The target is an antitoxin SocA-like Panacea domain-containing protein from bacteria.

Target sequence: MTARPIQIAEYILSECKKRWPEQAVSTMKLQKLLYYAQAWSLVWDSTELFEEDFQAWANGPVLPELYQMHRGRYKVDDQWAAAHREASGFPPFIPSTEQGETLDSVIEFYGPRSAQWLSDLTHKEQPWIEARRDCGPLERSNEVITKDSMYEYYDSLA

Starting antibody Fv, numbered sequentially along each chain: VH: QVQLVQSGAEVKKPGSSVKVSCKASGGSIRDYLYSWVRQAPGQGLEWMGGIILADDWTNYAQKFQGRVTITADESTSTAYMELSSLRSEDTAVYYCARDPDDDDDEDDPLILGLAIWGQGTTVTVSS VL: QSALTQPASVSASPGQSITISCTGTSSDDDLIDDVSWYQQHPGKAPKLLIFDVNKRPSGVSHRFSGSKSGNTASLTISGLQAEDEADYYCSSTYGFETWVFGTGTKVTVL

Modelled complex:
Amino acid sequence: MTARPIQIAEYILSECKKRWPEQAVSTMKLQKLLYYAQAWSLVWDSTELFEEDFQAWANGPVLPELYQMHRGRYKVDDQWAAAHREASGFPPFIPSTEQGETLDSVIEFYGPRSAQWLSDLTHKEQPWIEARRDCGPLERSNEVITKDSMYEYYDSLA
Amino acid sequence: QVQLVQSGAEVKKPGSSVKVSCKASGGSIRDYLYSWVRQAPGQGLEWMGGIILADDWTNYAQKFQGRVTITADESTSTAYMELSSLRSEDTAVYYCARDPDDDDDEDDPLILGLAIWGQGTTVTVSS
Amino acid sequence: QSALTQPASVSASPGQSITISCTGTSSDDDLIDDVSWYQQHPGKAPKLLIFDVNKRPSGVSHRFSGSKSGNTASLTISGLQAEDEADYYCSSTYGFETWVFGTGTKVTVL
Repeated sequence: MTARPIQIAEYILSECKKRWPEQAVSTMKLQKLLYYAQAWSLVWDSTELFEEDFQAWANGPVLPELYQMHRGRYKVDDQWAAAHREASGFPPFIPSTEQGETLDSVIEFYGPRSAQWLSDLTHKEQPWIEARRDCGPLERSNEVITKDSMYEYYDSLA
Repeated sequence: QVQLVQSGAEVKKPGSSVKVSCKASGGSIRDYLYSWVRQAPGQGLEWMGGIILADDWTNYAQKFQGRVTITADESTSTAYMELSSLRSEDTAVYYCARDPDDDDDEDDPLILGLAIWGQGTTVTVSS
Repeated sequence: QSALTQPASVSASPGQSITISCTGTSSDDDLIDDVSWYQQHPGKAPKLLIFDVNKRPSGVSHRFSGSKSGNTASLTISGLQAEDEADYYCSSTYGFETWVFGTGTKVTVL
């Protein structure tokens, strides 16, 4: 059974707190960490973490449903995520061994980076670029970044 | 409570630059969004850009892209906005603003909104 | 496209209620995502009245309320008082892409 983005968000935020207890996680950074978590889950684990698709917003990939949960906040933590998960009736995410290894690698590599560094990285990568082909650089777009596009690109890097 | 104290009024010639400072007293500058908003005489509010120092994140309104630079210095708790190639239509009051101070660890994280404003800095551009 | 459109002015007598609209001018038919409202008296910095569509900061009178319906946010001032005579601005952002203020509304208490 696939998880929901809020369940994965809680896990990532909890793991980031363990590694960097003095750092808050911005909502922009959380969105990017979820993007790379999904991307590498598709490649390394041959499965999606969640069914929801990212959209190619001007500042990088965003999950609109998760955006609605963090509206009006610049920073979030695992307690915020747990509250939203519980209100929606979902259990905590418990990764398989393979999922745990994938998420550890994603958090170790991307987690120390700034939200802007991550946003800039997505702007250089084909999944976001292709979804924005008909857009100006700052133009608003709700175009979906497909899982197939993500798999194709990030598998080529593996 | 956090207070934002801005640098004093400036008179500038067209083509020059201005750098306005915004010192945060009683709080950290690192983990909050600091925005710059201007208001020309008799006109509305105009967001220019903002910075979150902890995320190394800046964002500028398209109108000001290429002319505005927003920075912050954690050691002095001071944000800066520099506007270059000044024109007469840049005559305005320039405000810094940020989200609420969270001095106590509350159950909720930071709540967005420009709740804390500096007193404003009048910049006059005339020849 | 970025401007949030507000009526230029609204007036009413003391004790009445008024509503100020704020409508997105983008091509998107969806609601404005988050909305804050600011009050500004002449010569002073703006004051935050409402954030996240309908939430009041501590110290803001319950006479101020916010709502959203469709692509329009609204600020309602009930029990209008003389000190409510000021300029009012809405503000919104679309997921950190842009941050915009509305065109502003002058409220006059008759």

All structures and effects described here came from computation, and none from experiment.

The first step changed heavy-chain D to E at position 55 (CDR-H2) and L to P at position 112 (CDR-H3). D55 had hydrogen-bonded to target S26 and S114 and rested against A115, while L112 lay along target G72, R73 and Y74. In the model, the pair seemed favorable to binding, and it became the working design. E55 kept the bond to S26 and added bonds to the backbone of target A115 and Q116, whereas P112 only grazed G72. The longer acid may have reached that backbone more easily, but this step could not separate the edits.

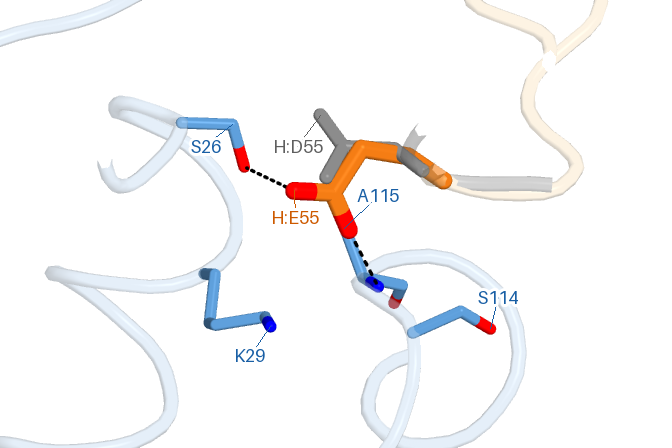
Heavy-chain D to E at position 55 near target S26, K29, S114 and A115, with the old side chain gray, the new one orange and target residues blue. Throughout, dashed lines are the polar contacts of just the one model drawn; the text goes by what most predictions agree on, which may be fewer bonds.

The next step changed heavy-chain L to Y at position 33 (CDR-H1), where the leucine had touched target Y74 and made a backbone hydrogen bond with it. Predicted engagement of the target stayed about the same, and the edit was set aside. The tyrosine also lay against Y74, though without that bond. Either side chain could apparently cover the target's ring.

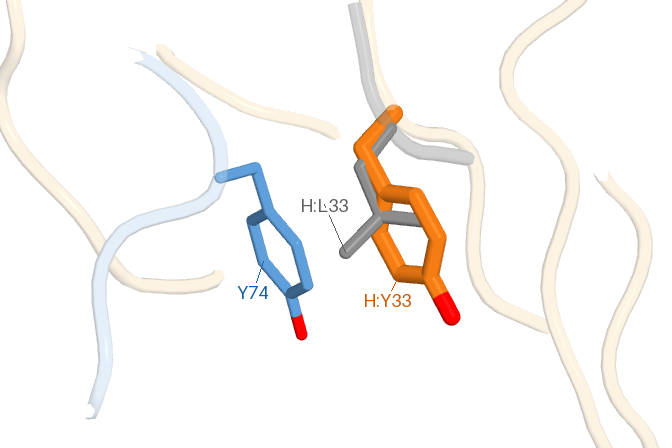
Heavy-chain L to Y at position 33, beside target Y74.

Light-chain D to S at position 52 (CDR-L2) replaced an acid that formed a salt bridge with target R73. The edit appeared detrimental to predicted binding and was dropped. The serine found no lasting partner, and heavy-chain E55 lost its bond to target S26. A short, neutral side chain cannot offset an arginine's charge, which probably explained the cost.

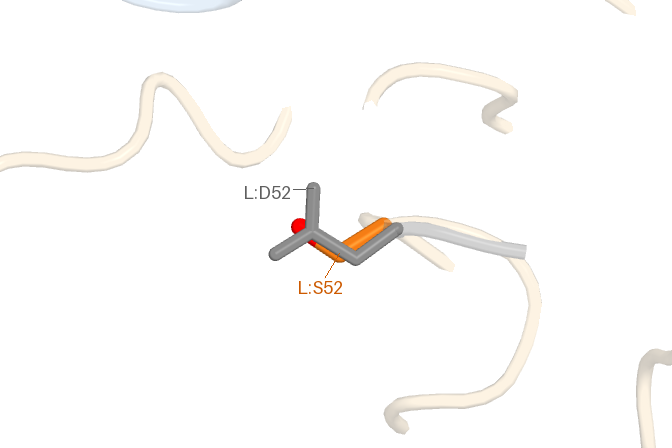
Light-chain D to S at position 52, with the old binder laid onto the new pose and no target residue near enough to draw.

Heavy-chain L to Y at position 33, facing target Y74, then returned alongside light-chain F to E at position 96 (CDR-L3). The phenylalanine had sat among target T27, M28, Q31, V62 and H70. Versus the working design, this variant was predicted to bind better, and both edits were carried forward. E96 lay against target W57 and A58 and hydrogen-bonded to N59 and to the backbone of A58 and N59. Heavy-chain E55 also gained a salt bridge with target K29. Since the tyrosine alone had changed little, the gain probably came from the glutamate, which could accept hydrogen bonds from this loop as phenylalanine could not.

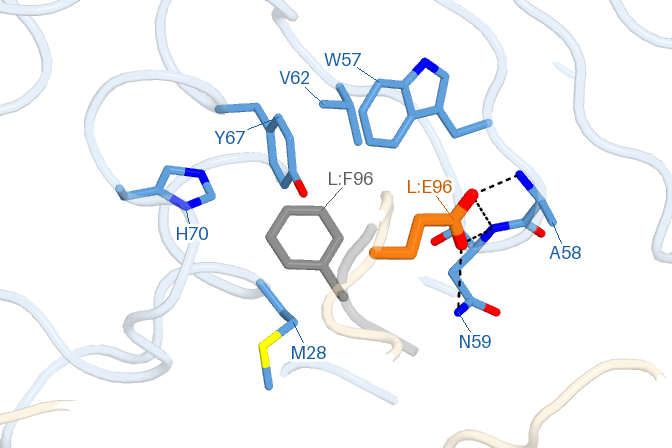
Light-chain F to E at position 96, with target M28, W57, A58, N59, V62, Y67 and H70.

Heavy-chain E to W at position 55 replaced the residue that linked target S26, K29 and the stretch from S114 to Q116. The computed effect on binding seemed unfavorable, so the glutamate stayed. The tryptophan leaned on target S26 and Y74 but made none of the old polar contacts, and the antibody shifted, losing backbone bonds with target R73 and K75. A bulky, uncharged ring was likely a poor match for this polar site.

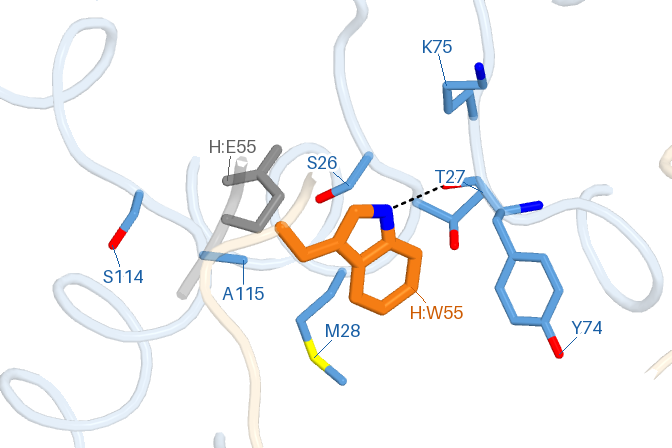
Heavy-chain E to W at position 55, with target S26, M28, Y74, S114 and A115 among the residues drawn.

The following step changed light-chain W to F at position 99 (CDR-L3), where the tryptophan had no consistent contact with the target. Modelled engagement persisted essentially unchanged, and the tryptophan was retained. The phenylalanine made no consistent contact either, so ring size presumably mattered little here at this stage.

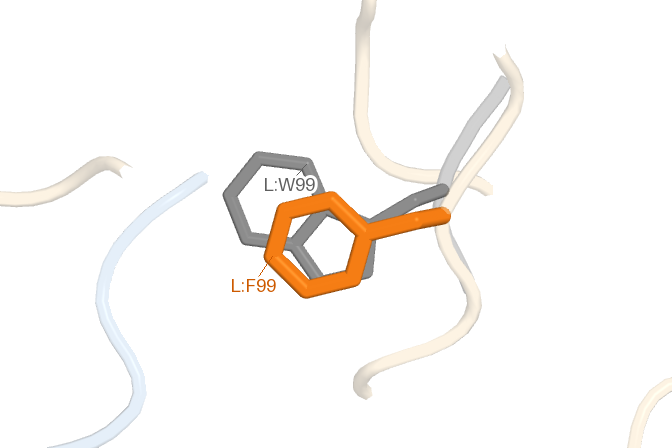
Light-chain W to F at position 99, with no target residue close enough to be shown.

Heavy-chain E to H at position 55 was combined with D to W at position 108 (CDR-H3). E55 held its polar network around target S26, K29 and A115, and D108 formed a salt bridge with target R73. The pair appeared severely detrimental to predicted binding and was discarded. The variant could not be placed reliably on the target, leaving no new contacts to interpret. Removing acids from two basic sites was a plausible cause, though each edit's share was unknown.

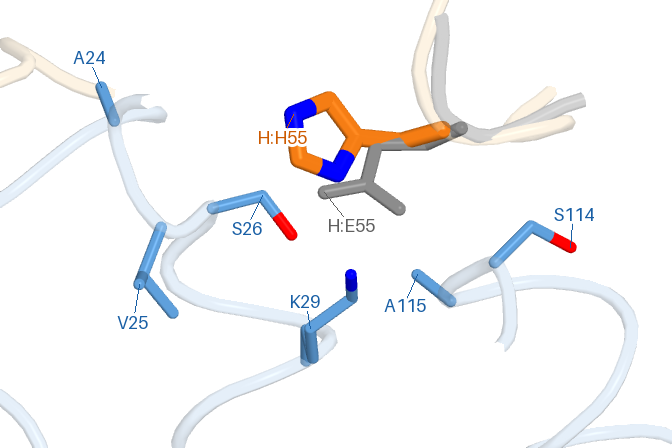
Heavy-chain E to H at position 55, laid onto the earlier design's pose near target S26, K29, S114 and A115.

Next came heavy-chain D to E at position 99 (CDR-H3), where the aspartate had touched and hydrogen-bonded to target Y74. Compared with the working design, the variant was expected to bind better, and it took that design's place. The glutamate formed a salt bridge with target K75, and light-chain I32 and W99 came against target R71 and G72, respectively, although heavy-chain E55 lost its bridge to K29. The extra methylene may have brought the charge within reach of K75.

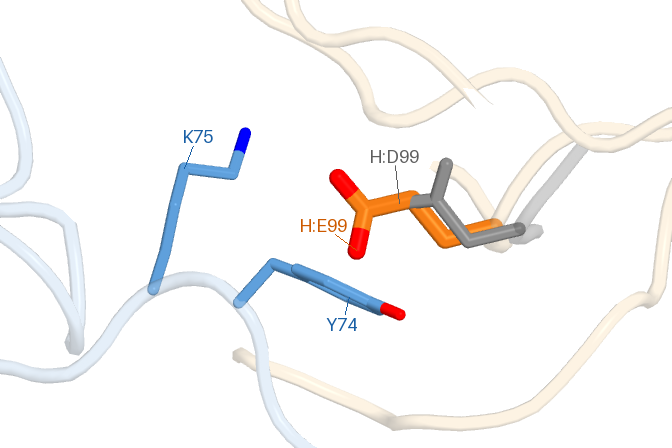
Heavy-chain D to E at position 99, with target Y74 and K75.

Two neighbors in CDR-H1 then changed together: heavy-chain Y to K at position 32 and Y to I at position 33. Y32 had brushed target K75, while Y33 now both touched and hydrogen-bonded to target Y74. The pair seemed strongly unfavorable to modelled binding and was not kept. K32 found no stable partner, I33 touched Y74 without a hydrogen bond, and light-chain W99 lost contacts with target G72 and Y74. A positive charge near K75 or a poorly fitting branched side chain may have been responsible. The missing hydroxyl was a weaker explanation, since leucine had served about as well as tyrosine earlier.

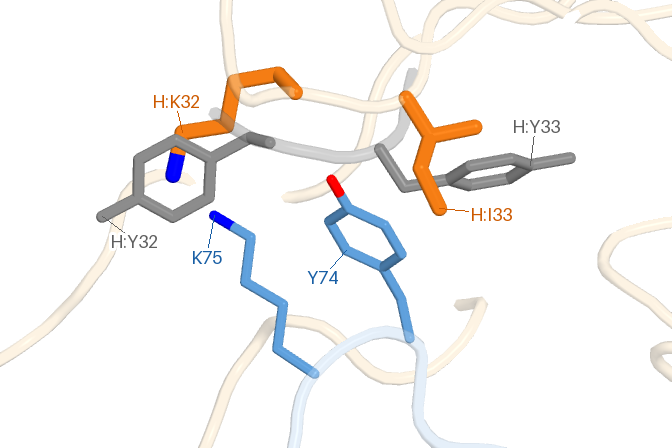
Heavy-chain Y to K at position 32 and Y to I at position 33, with target Y74 and K75.

Another step paired heavy-chain I to E at position 52 with E to R at position 55, both in CDR-H2. I52 had only skimmed target M28 and Y74, whereas E55 bonded to target S26, A115 and Q116. Predicted engagement waned sharply, and the working design stood. No trustworthy arrangement of the complex emerged. Arginine reversed the charge near target K29, and glutamate put a charge beside largely nonpolar side chains, so either could have done the damage.

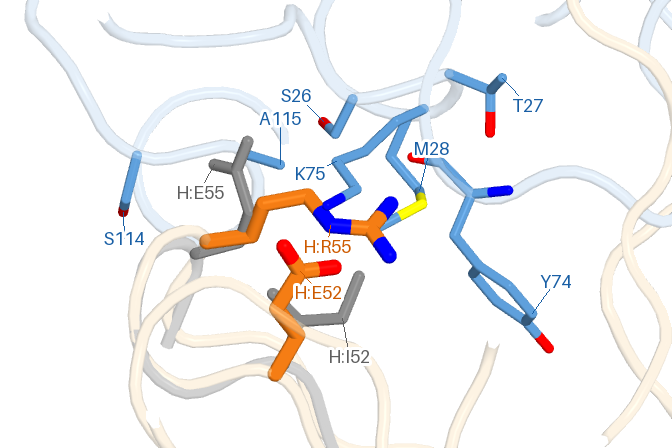
Heavy-chain I to E at position 52 and E to R at position 55, laid onto the earlier design's pose near target S26, M28, Y74 and A115.

Heavy-chain Y to M at position 33 was tried with G to T at position 113 (CDR-H3). Y33 lay against target Y74 and hydrogen-bonded to it, and G113 had no regular target contact. The combination appeared highly detrimental to computed binding and was dropped. The position of the antibody became uncertain, so contacts offered no explanation. Glycine permits backbone angles that threonine resists, and a distorted loop was as conceivable as a poorer fit against Y74.

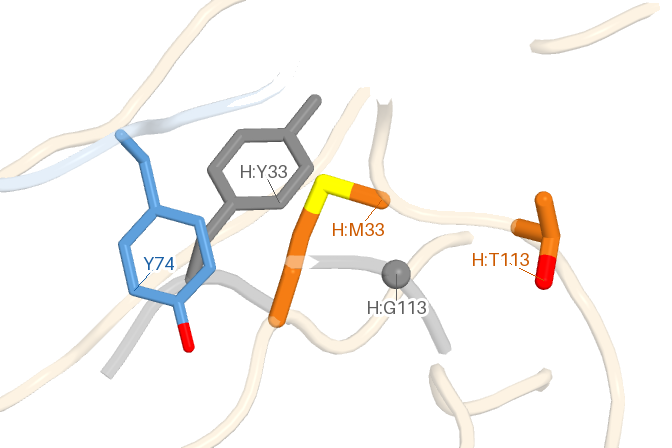
Heavy-chain Y to M at position 33 and G to T at position 113, with target Y74.

Heavy-chain E to D at position 55 restored the starting residue where the glutamate had contacted target S26, A115 and Q116. Versus the working design, it was predicted to bind worse, so E55 remained. The aspartate kept the same hydrogen bonds but no longer packed against S26, and light-chain I32 left target R71. These modest differences only partly explained the result, which suggested that length mattered here as well as charge.

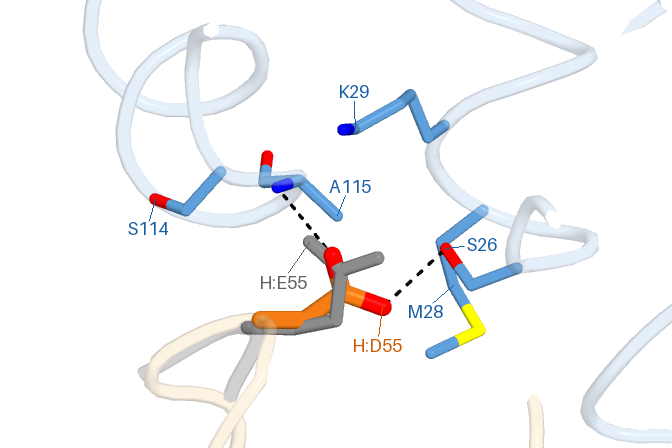
Heavy-chain E to D at position 55, with target S26, M28, K29, S114 and A115.

Heavy-chain I to M at position 52 revisited the side chain that scarcely reached target M28 and Y74. This edit seemed favorable to predicted binding and joined the working design. The methionine settled against target S26 and K75, while heavy-chain Y32 gained contact with K75 and E55 with M28. A longer, flexible side chain probably filled space that the branched isoleucine had left open.

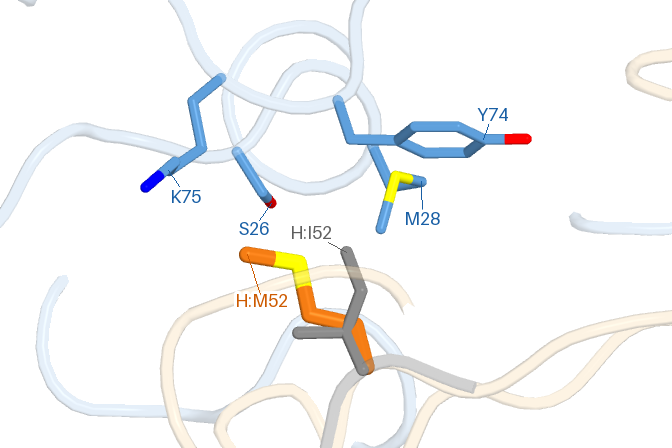
Heavy-chain I to M at position 52, with target S26, M28, Y74 and K75.

A further step changed heavy-chain D to N at position 102 (CDR-H3) and light-chain D to S at position 34 (CDR-L1). D102 had formed a salt bridge with target K75, and D34 had formed one with target R71 while touching G72. Modelled engagement fell steeply, and neither edit was kept. N102 still hydrogen-bonded to K75 and S34 still touched R71, but both bridges were gone, as was that between light-chain D28 and target R140. Neutral polar groups apparently could not replace the charges, though the two edits were not tested apart.

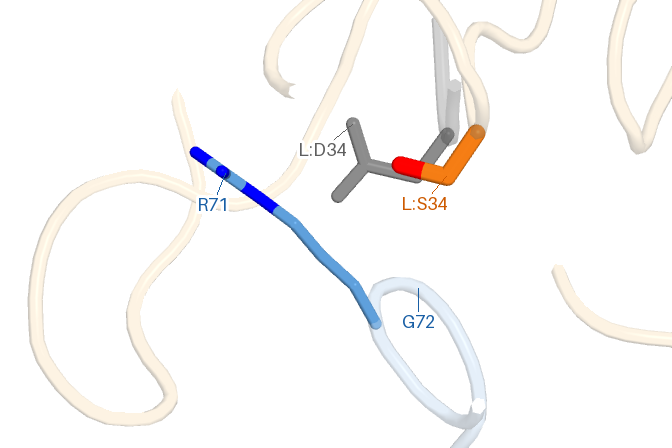
Light-chain D to S at position 34, with target R71 and G72.

The best design overall carried heavy-chain Y33, M52, E55, E99 and P112 with light-chain E96. It had a confidently modelled interface and was predicted to bind far better than the start.

Its sequence: VH: QVQLVQSGAEVKKPGSSVKVSCKASGGSIRDYYYSWVRQAPGQGLEWMGGIMLAEDWTNYAQKFQGRVTITADESTSTAYMELSSLRSEDTAVYYCAREPDDDDDEDDPLIPGLAIWGQGTTVTVSS VL: QSALTQPASVSASPGQSITISCTGTSSDDDLIDDVSWYQQHPGKAPKLLIFDVNKRPSGVSHRFSGSKSGNTASLTISGLQAEDEADYYCSSTYGEETWVFGTGTKVTVL

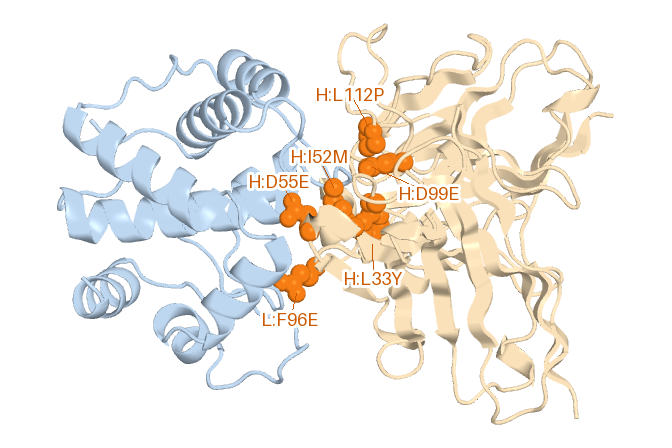
The whole final complex, with the target pale blue, the binder pale orange and side chains differing from the start as orange spheres.

Taken together, the predictions favored acids facing the target's basic residues: light-chain D34 at R71, light-chain D52 and heavy-chain D108 at R73, heavy-chain D102 at K75, and light-chain D28 at R140. Of these, only D52 was tested alone. Glutamate was preferred to aspartate at heavy-chain position 55, beside target S26, K29 and A115, and at heavy-chain position 99, although the latter's bridge to K75 did not persist in the final model. Glutamate also appeared to suit light-chain position 96, against the target's W57 to N59 loop.

For packing, the predictions favored methionine at heavy-chain position 52, against target S26 and K75, and accepted tyrosine or leucine at heavy-chain position 33, over target Y74. They argued against neutralizing the interface acids or placing a bulky ring at heavy-chain position 55 and, on the weaker evidence of paired edits, against adding positive charge near target K29 or K75.